Engineer: What surface of the target does this nanobody cover?

Analyst: It covers several strands and their neighboring loops on a surface-adhesin protein E-like domain-containing protein from Pseudomonadota. The patch mixes aromatic rings with polar and charged groups. All structures and binding outcomes here are computed predictions, not measurements.

Engineer: The target sequence is: MHKIFYLSVFFFLFPSHVFSEWNVIAENEEAKIFVDPGSIRKVDKGVKSIWALKNFKKDNRKINSRQFKLEFDCENDEFRRMIRVSFSGHFSSGLPIKDYFKPEDWRSIDDDELFKALFQKTCKKIN

The starting nanobody is: QVQLVESGGGLVQPGRSLRLSCAASGYIFRILPMAWYRQAPGKQRELVASINQFGITDYADSVKGRFTISRDNGKNTVYLQMNSLKPEDTAVYYCNVFGTDYWGQGTQVTVSS

Folding the sequences together gives this model.
Amino acid sequence: MHKIFYLSVFFFLFPSHVFSEWNVIAENEEAKIFVDPGSIRKVDKGVKSIWALKNFKKDNRKINSRQFKLEFDCENDEFRRMIRVSFSGHFSSGLPIKDYFKPEDWRSIDDDELFKALFQKTCKKIN
Amino acid sequence: QVQLVESGGGLVQPGRSLRLSCAASGYIFRILPMAWYRQAPGKQRELVASINQFGITDYADSVKGRFTISRDNGKNTVYLQMNSLKPEDTAVYYCNVFGTDYWGQGTQVTVSS
């Protein structure tokens, strides 16, 4: 190949572009939330569950991603975490760190910016 | 509820190969990180290999270059290809949703002449 492209630096940029756009449901300065919309399950009247990956943007953290099983109460605008697994690497890579497997109490979606955005998508409340 | 069923274990001679399968049922397999662990008699359970939902893999040093983890999301199945088996690979092999308490019942692998 006689052409030298600035895109030949793509060896170092490739992984983040593959994951960042088509599975991202919510994002702020700290993290992105990734989901597969096909993971949504109705688990009770007005209550849906979803598995989500929170992937932190900064490096040099002890925890760089967290996998959640969440429930959303679509009628009362609440969420709770059912399962949380923290990983030392991004995208559920590296080693898992002991985590939380007991359902939390219900909380207002207003308590968490990223889960509020996920709630709106999961409960189909977007305009 | 996640249910995990391992298969493919057996008795083989050193240097031979086995392929383990772990079938998951009733759940959103494609979004879950998966792992294989093993436990030899009198030893602690140890991580052998992991694969996340994006296909990124990791391996214990003792199996690098010999074992390959893979997944087929269409079949809700994770595999462990074990080549160049050694007597020290003898163990019960467990499938796990990585980082959780969701475990299979295990499959015995015995490497002996």

Numbering runs sequentially along each chain, without an antibody scheme, and the reference is the best design so far. Is the F54L mutant's binding stronger or weaker than the start's?

Analyst: Stronger, by prediction, so it becomes the reference. In CDR2, Phe54 lies against target Phe19, Leu53 and Phe91, while leucine keeps only Phe91. Binder Tyr102 gains target Trp51, and binder Ile28 loses target Arg41. The smaller side chain may let the nanobody settle differently.

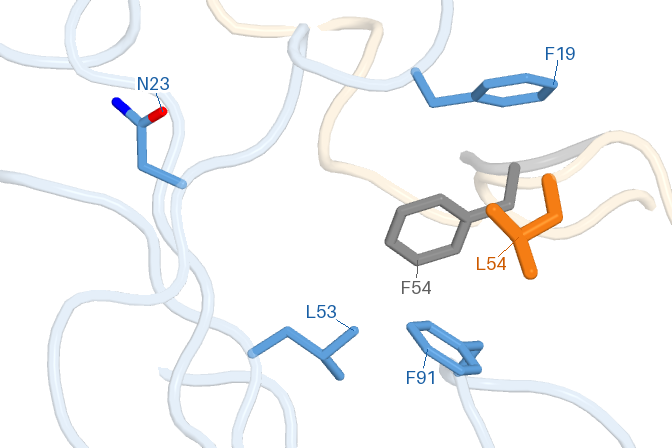
F54L is shown with the old side chain gray, the new one orange, and target Phe19, Leu53 and Phe91 blue. Only one of the repeated predictions is pictured each time, with dashes for its possible hydrogen bonds; the text goes by what most predictions agree on, which may be fewer bonds.

Engineer: If the reference acquires P33L, which way does binding move?

Analyst: Sharply downward, the prediction says. Pro33 in CDR1 rests against target Phe87 and Ser92, and with leucine no reliable binding arrangement emerges. Proline's compact ring probably both fits the space and shapes the loop.

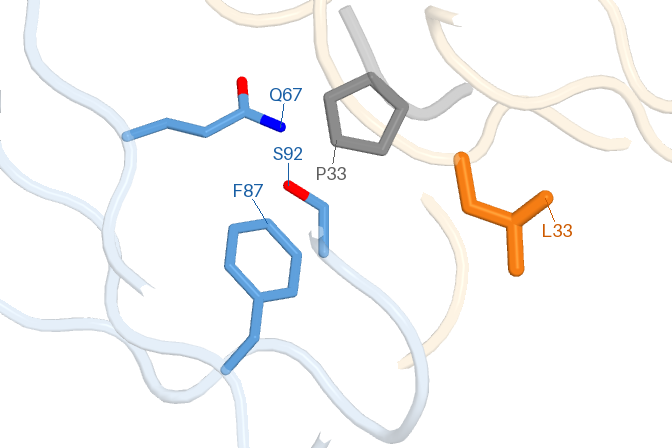
P33L appears beside target Gln67, Phe87 and Ser92.

Engineer: Would N52Y tighten or loosen the grip?

Analyst: Loosen it greatly, as modeled. Asn52 in CDR2 hydrogen-bonds to the backbone of target Phe91, whereas the mutant cannot be placed with confidence. Tyrosine is probably too long to reproduce that close polar contact.

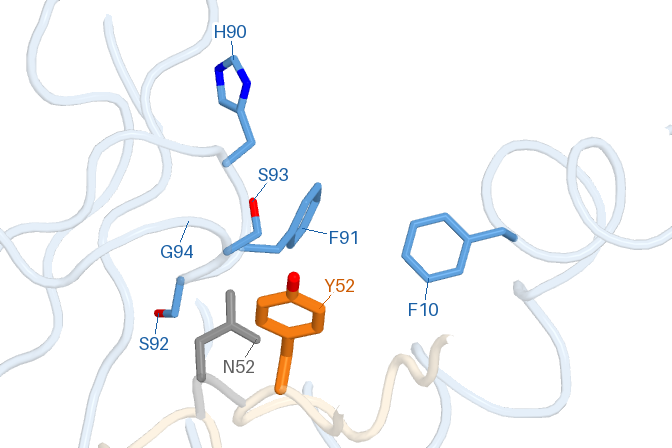
N52Y is drawn with the target loop from His90 to Gly94.

Engineer: Is I28V worth synthesizing for tighter binding?

Analyst: Probably not; predicted binding is about unchanged, so Ile28 stays. Either residue at this CDR1 position touches target Ser39 and Trp51, suggesting that isoleucine's extra carbon adds little.

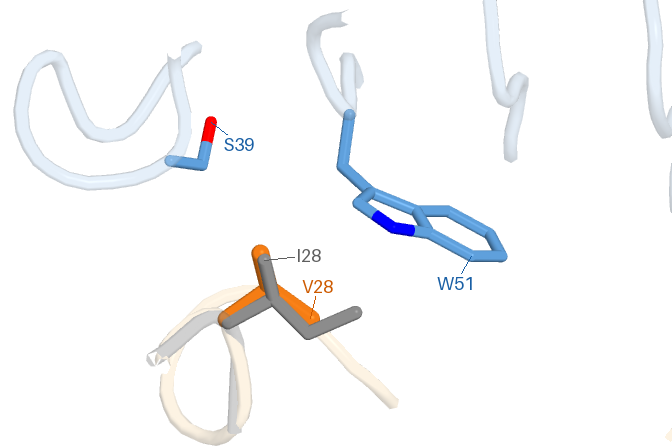
I28V sits beside target Ser39 and Trp51.

Engineer: If built, would L32Y beat the reference?

Analyst: Probably not; it is predicted to fall far short. Both side chains reach target Trp51 from CDR1, but with tyrosine, binder Arg30, Thr100 and Tyr102 lose their packing against target Asp36, Phe101 and Trp51, respectively. The bulky ring may push its neighbors out of position.

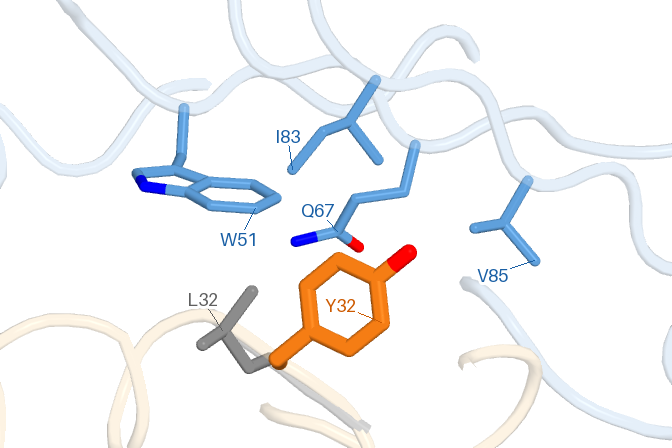
L32Y is shown among target Trp51, Gln67, Ile83 and Val85.

Engineer: Does I28V/I31L/Q53P/G99A hurt or help?

Analyst: It hurts predicted binding badly, leaving no dependable complex. In the reference, binder Ile28 touches target Ser39 and Trp51. Ile31 in CDR1 nestles among target Trp22, Val35, Asp36 and Trp51, its backbone bonding to Gln67. Gln53 in CDR2 meets target Trp22 and hydrogen-bonds to Gln67 and Ser92, while Gly99 in CDR3 only skims the surface. With all three loops altered, no single substitution can be blamed.

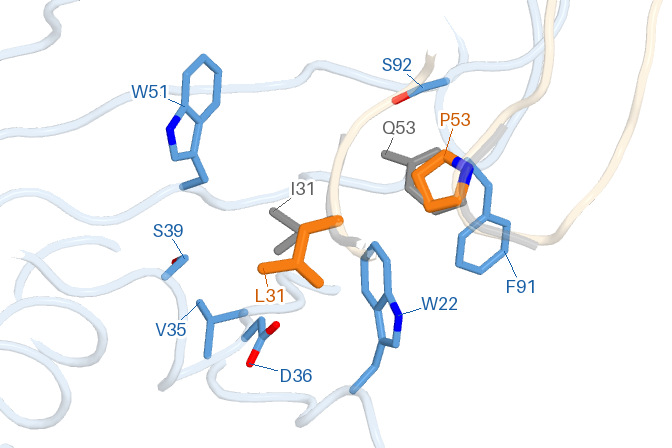
I31L and Q53P are overlaid on the earlier design's pose, near target Trp22, Trp51, Phe91 and Ser92.

Engineer: Which word fits L32N, stronger or weaker?

Analyst: Stronger in the prediction, and it joins F54L in the reference. Asn32 keeps leucine's contact with target Trp51 and adds a hydrogen bond to target Gln67, although binder Thr100 loses target Phe101. A small amide seems to suit a spot bordered by both a ring and a polar partner.

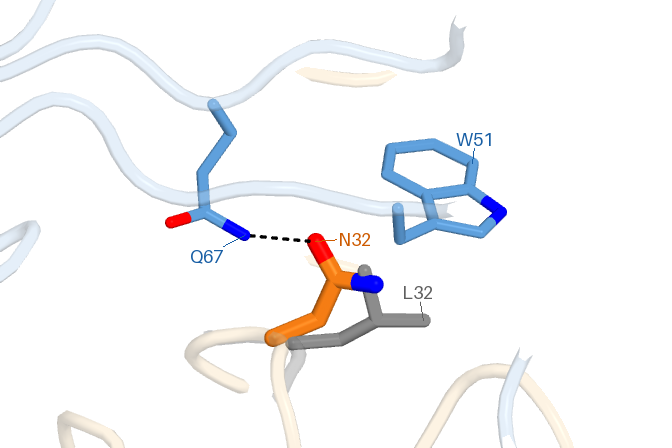
L32N appears with target Trp51 and Gln67.

Engineer: Suppose the reference takes on Y27W. Where does binding go?

Analyst: Probably nowhere; it is computed to stay about flat, and Tyr27 remains. This CDR1 tyrosine leans on target Arg41, and tryptophan also reaches target Trp51. The added contact brings no evident benefit.

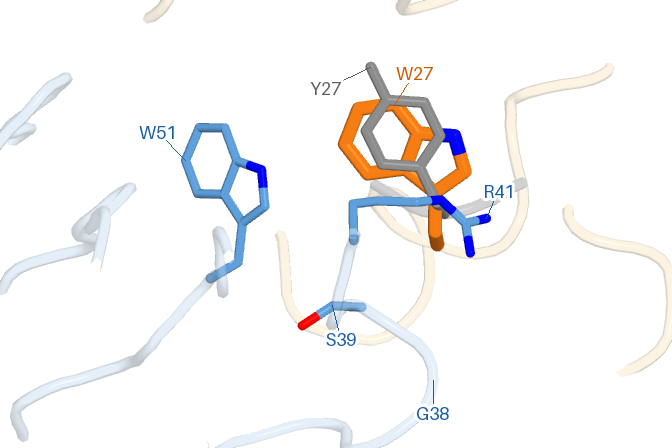
Y27W is drawn near target Ser39, Arg41 and Trp51.

Engineer: Would I31L alone tighten or loosen the hold?

Analyst: Loosen it considerably, by prediction. Leucine retains isoleucine's contacts with target Trp22, Val35 and Trp51 and the backbone bond to Gln67, even adding target Ala52 and Leu53. The contacts don't explain the loss. Isoleucine's branching near the backbone may matter to the loop's shape.

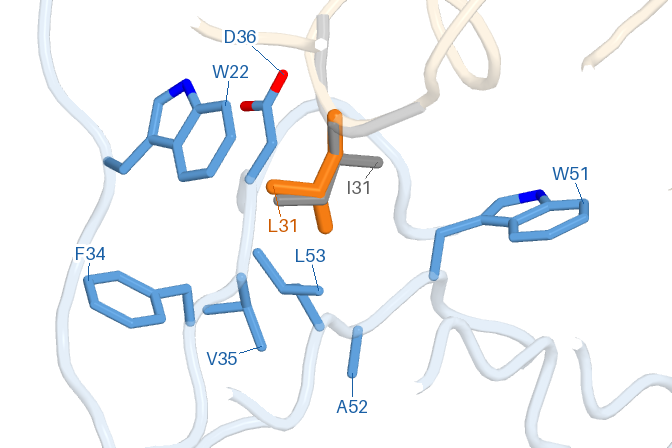
I31L is shown with the old binder laid onto the new pose, among target Trp22, Val35, Trp51, Ala52 and Leu53.

Engineer: If I want tighter binding, is G99P worth making?

Analyst: No, it is expected to bind far worse. Binder Gly99 merely brushes target Val85 and Pro96, yet the proline mutant has no convincing placement. CDR3 may need a backbone conformation that glycine allows and proline forbids.

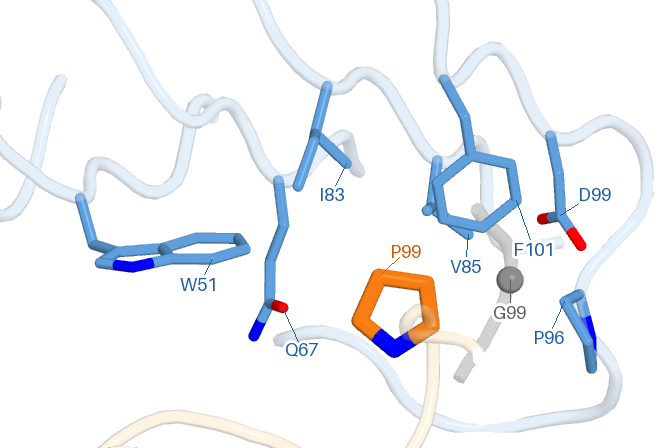
G99P appears near target Val85, Pro96 and Phe101.

Engineer: Would an R30Q mutant outdo the reference?

Analyst: Probably not; its modeled binding is much weaker. Arg30 in CDR1 forms a salt bridge with target Asp36, while neutral glutamine only grazes target Glu21, Trp22 and Asp36. Binder Gln53 also loses its bond to target Gln67, though binder Tyr27 gains target Ser39. Losing the charge pair is the likeliest cause.

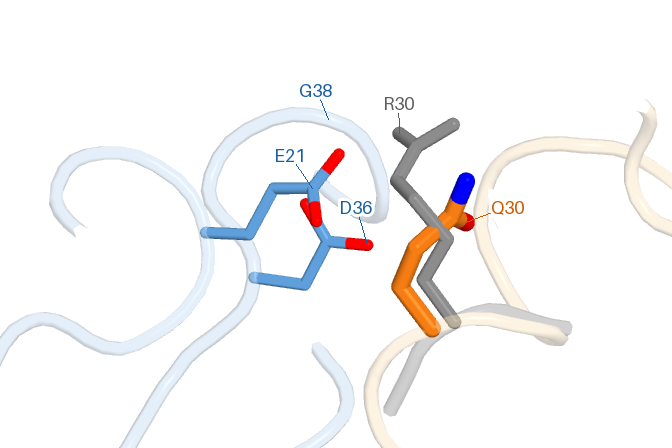
R30Q is drawn with target Glu21, Asp36 and Gly38.

Engineer: Say whether N32F/Q53V/L54F/F98N helps or hurts.

Analyst: It hurts, with a large predicted drop. Phe32 and Val53 still touch target Trp51 and Trp22, respectively, but their side chains cannot make the former hydrogen bonds to target Gln67 and Ser92. Phe54 keeps target Phe91 and trades Val18 for Trp22 and Leu53. In CDR3, Asn98 keeps target Pro96 but loses Phe87. CDR1 contacts shift too, so several losses could contribute.

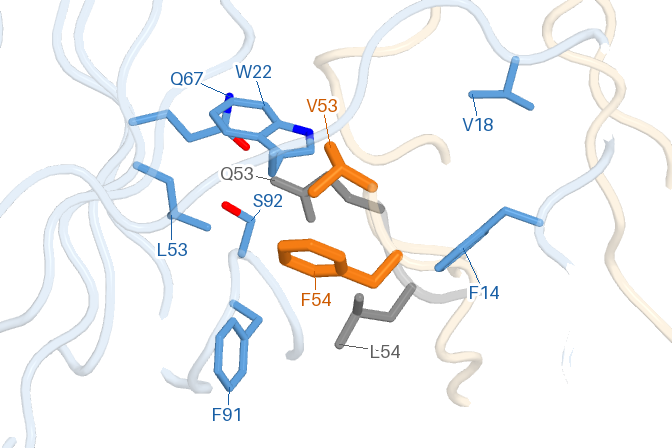
L54F and Q53V are shown with target Trp22, Leu53, Gln67, Phe91 and Ser92.

Engineer: With N32D/L54P/I56L/G99L added to the reference, which direction does binding take?

Analyst: Steeply downward in the prediction, with no trustworthy bound arrangement. The substitutions put a charge where binder Asn32 bonds to target Gln67, and a proline where binder Leu54 meets target Val18 and Phe91. They also enlarge binder Gly99 and alter CDR2's Ile56, which has no steady partner. Charge, crowding or backbone strain could each be responsible.

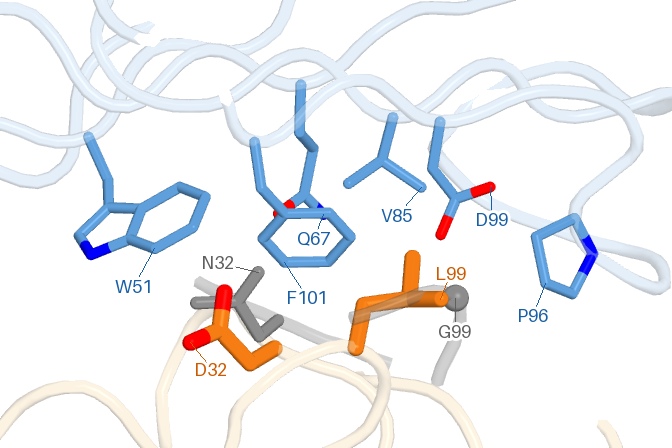
G99L and N32D appear among target Trp51, Gln67, Val85 and Pro96.

Engineer: Does F98M tighten the grip or loosen it?

Analyst: It is predicted to loosen it markedly. Binder Phe98 lies against target Phe87 and Pro96, whereas methionine touches target Leu95 and Pro96. The flexible chain is still hydrophobic, but that apparently cannot make up for leaving Phe87.

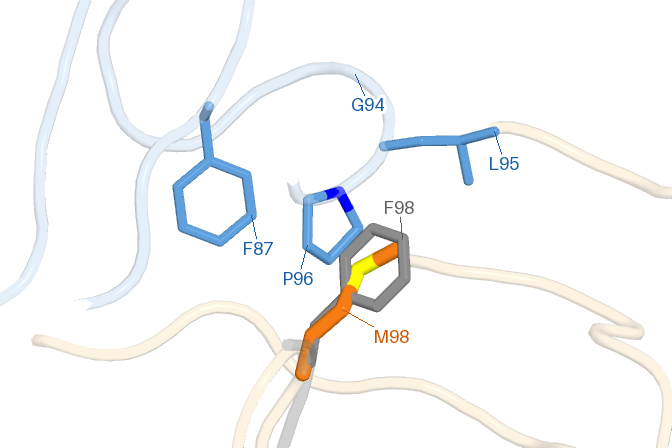
F98M sits beside target Phe87, Leu95 and Pro96.

Engineer: Is Y27W/Q53M/D58F/F98L worth synthesizing for a tighter binder?

Analyst: Likely yes; predicted binding improves, and it becomes the reference. Trp27 keeps target Arg41 and adds Ser39 and Trp51. Met53 gives up glutamine's hydrogen bonds but lies against target Trp22, Phe91 and Ser92. In CDR2, Asp58 has no steady partner, whereas Phe58 reaches target Leu95. Leu98 preserves the contacts with target Phe87 and Pro96, and binder Ile56 gains target Ser93. Broader nonpolar coverage of that target loop may explain the gain, but no single substitution can take the credit.

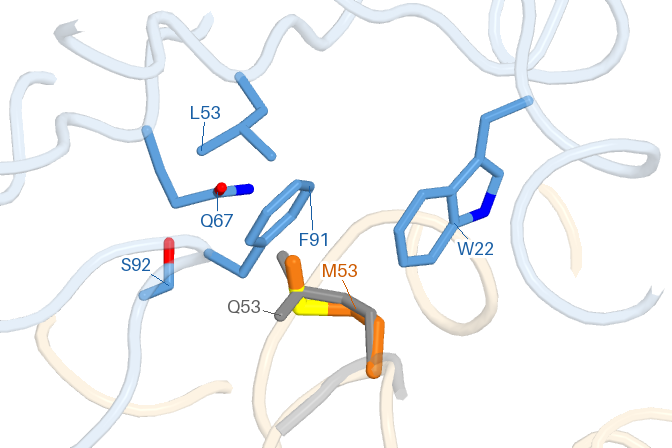
Q53M is drawn with target Trp22, Gln67, Phe91 and Ser92.

Engineer: Assuming R30K/N32R/L98F/Y102R were built, would it beat this reference?

Analyst: Probably not; computed binding falls far below it. Binder Arg30 forms salt bridges with target Glu21 and Asp36, while lysine keeps the Glu21 bridge and has only a backbone hydrogen bond to Asp36. Arg32 loses the bond to target Gln67. Tyr102 in CDR3 touches target Trp51 and Ile83 and hydrogen-bonds to Lys69, but arginine finds no lasting partner, perhaps repelled by that lysine. Phe98 matches leucine's contacts. Binder Trp27, Ile28 and Ile31 all lose target Trp51, suggesting broad disruption despite some new CDR1 contacts.

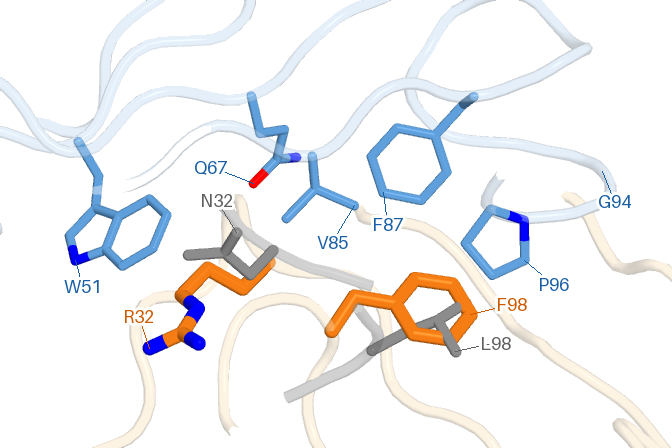
L98F and N32R are shown with target Trp51, Gln67, Phe87 and Pro96.

Engineer: Does N52L help or hurt?

Analyst: It hurts severely in the prediction, and the mutant's position on the target is uncertain. Binder Asn52 bonds to the backbone of target Phe91 and touches Ser93. Leucine is similar in size but has no amide, so together with N52Y this points to a need for that hydrogen bond.

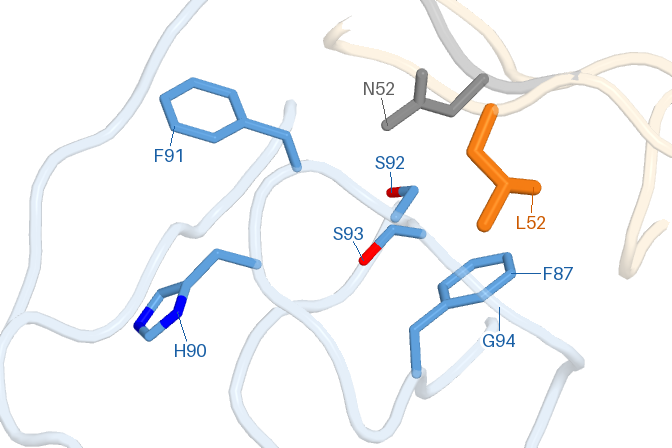
N52L is overlaid on the earlier design's pose, beside target Phe91, Ser92 and Ser93.

Engineer: Which design is best overall?

Analyst: The one carrying Y27W/L32N/Q53M/F54L/D58F/F98L. It is predicted to bind far better than the start, with a confidently modeled interface.

Its sequence is: QVQLVESGGGLVQPGRSLRLSCAASGWIFRINPMAWYRQAPGKQRELVASINMLGITFYADSVKGRFTISRDNGKNTVYLQMNSLKPEDTAVYYCNVLGTDYWGQGTQVTVSS

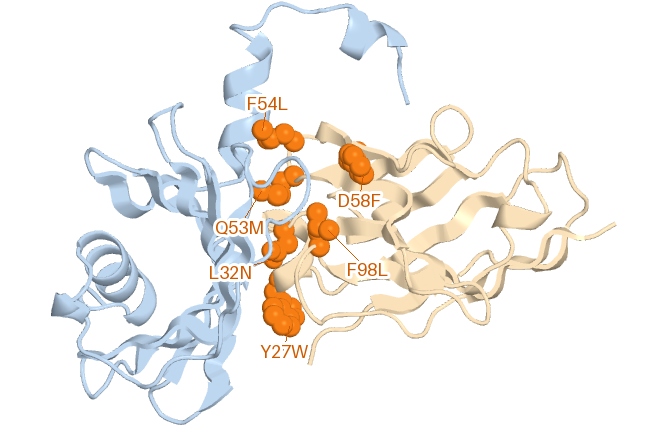
The final complex shows the target in pale blue and the binder in pale orange, with side chains that differ from the start as orange spheres.

Engineer: What does this target want from a binder?

Analyst: The predictions favor a CDR1 gathered around target Trp51. That means an aromatic residue at binder position 27, isoleucine or valine at 28, and isoleucine at 31. Binder Arg30 pairs with target Glu21 and Asp36, a small amide at 32 bonds to target Gln67, and binder Pro33 fits against target Phe87.

Along the target loop from Phe91 to Pro96, they favor binder Asn52 for its hydrogen bond, with nonpolar side chains nearby: leucine at 54 and, supported only in combination, methionine at 53 and phenylalanine at 58. In CDR3, they favor phenylalanine or leucine at 98 to reach target Phe87, and glycine at 99. Binder Tyr102 contacts target Trp51, Lys69 and Ile83, though its contribution is never isolated.

They disfavor bulk at binder position 32, loss of the charge at 30 or the amide at 52, leucine at 33 and proline at 99. Even mild-looking hydrophobic swaps such as I31L and F98M carry large predicted costs, so side-chain shape appears to matter as well as chemical class.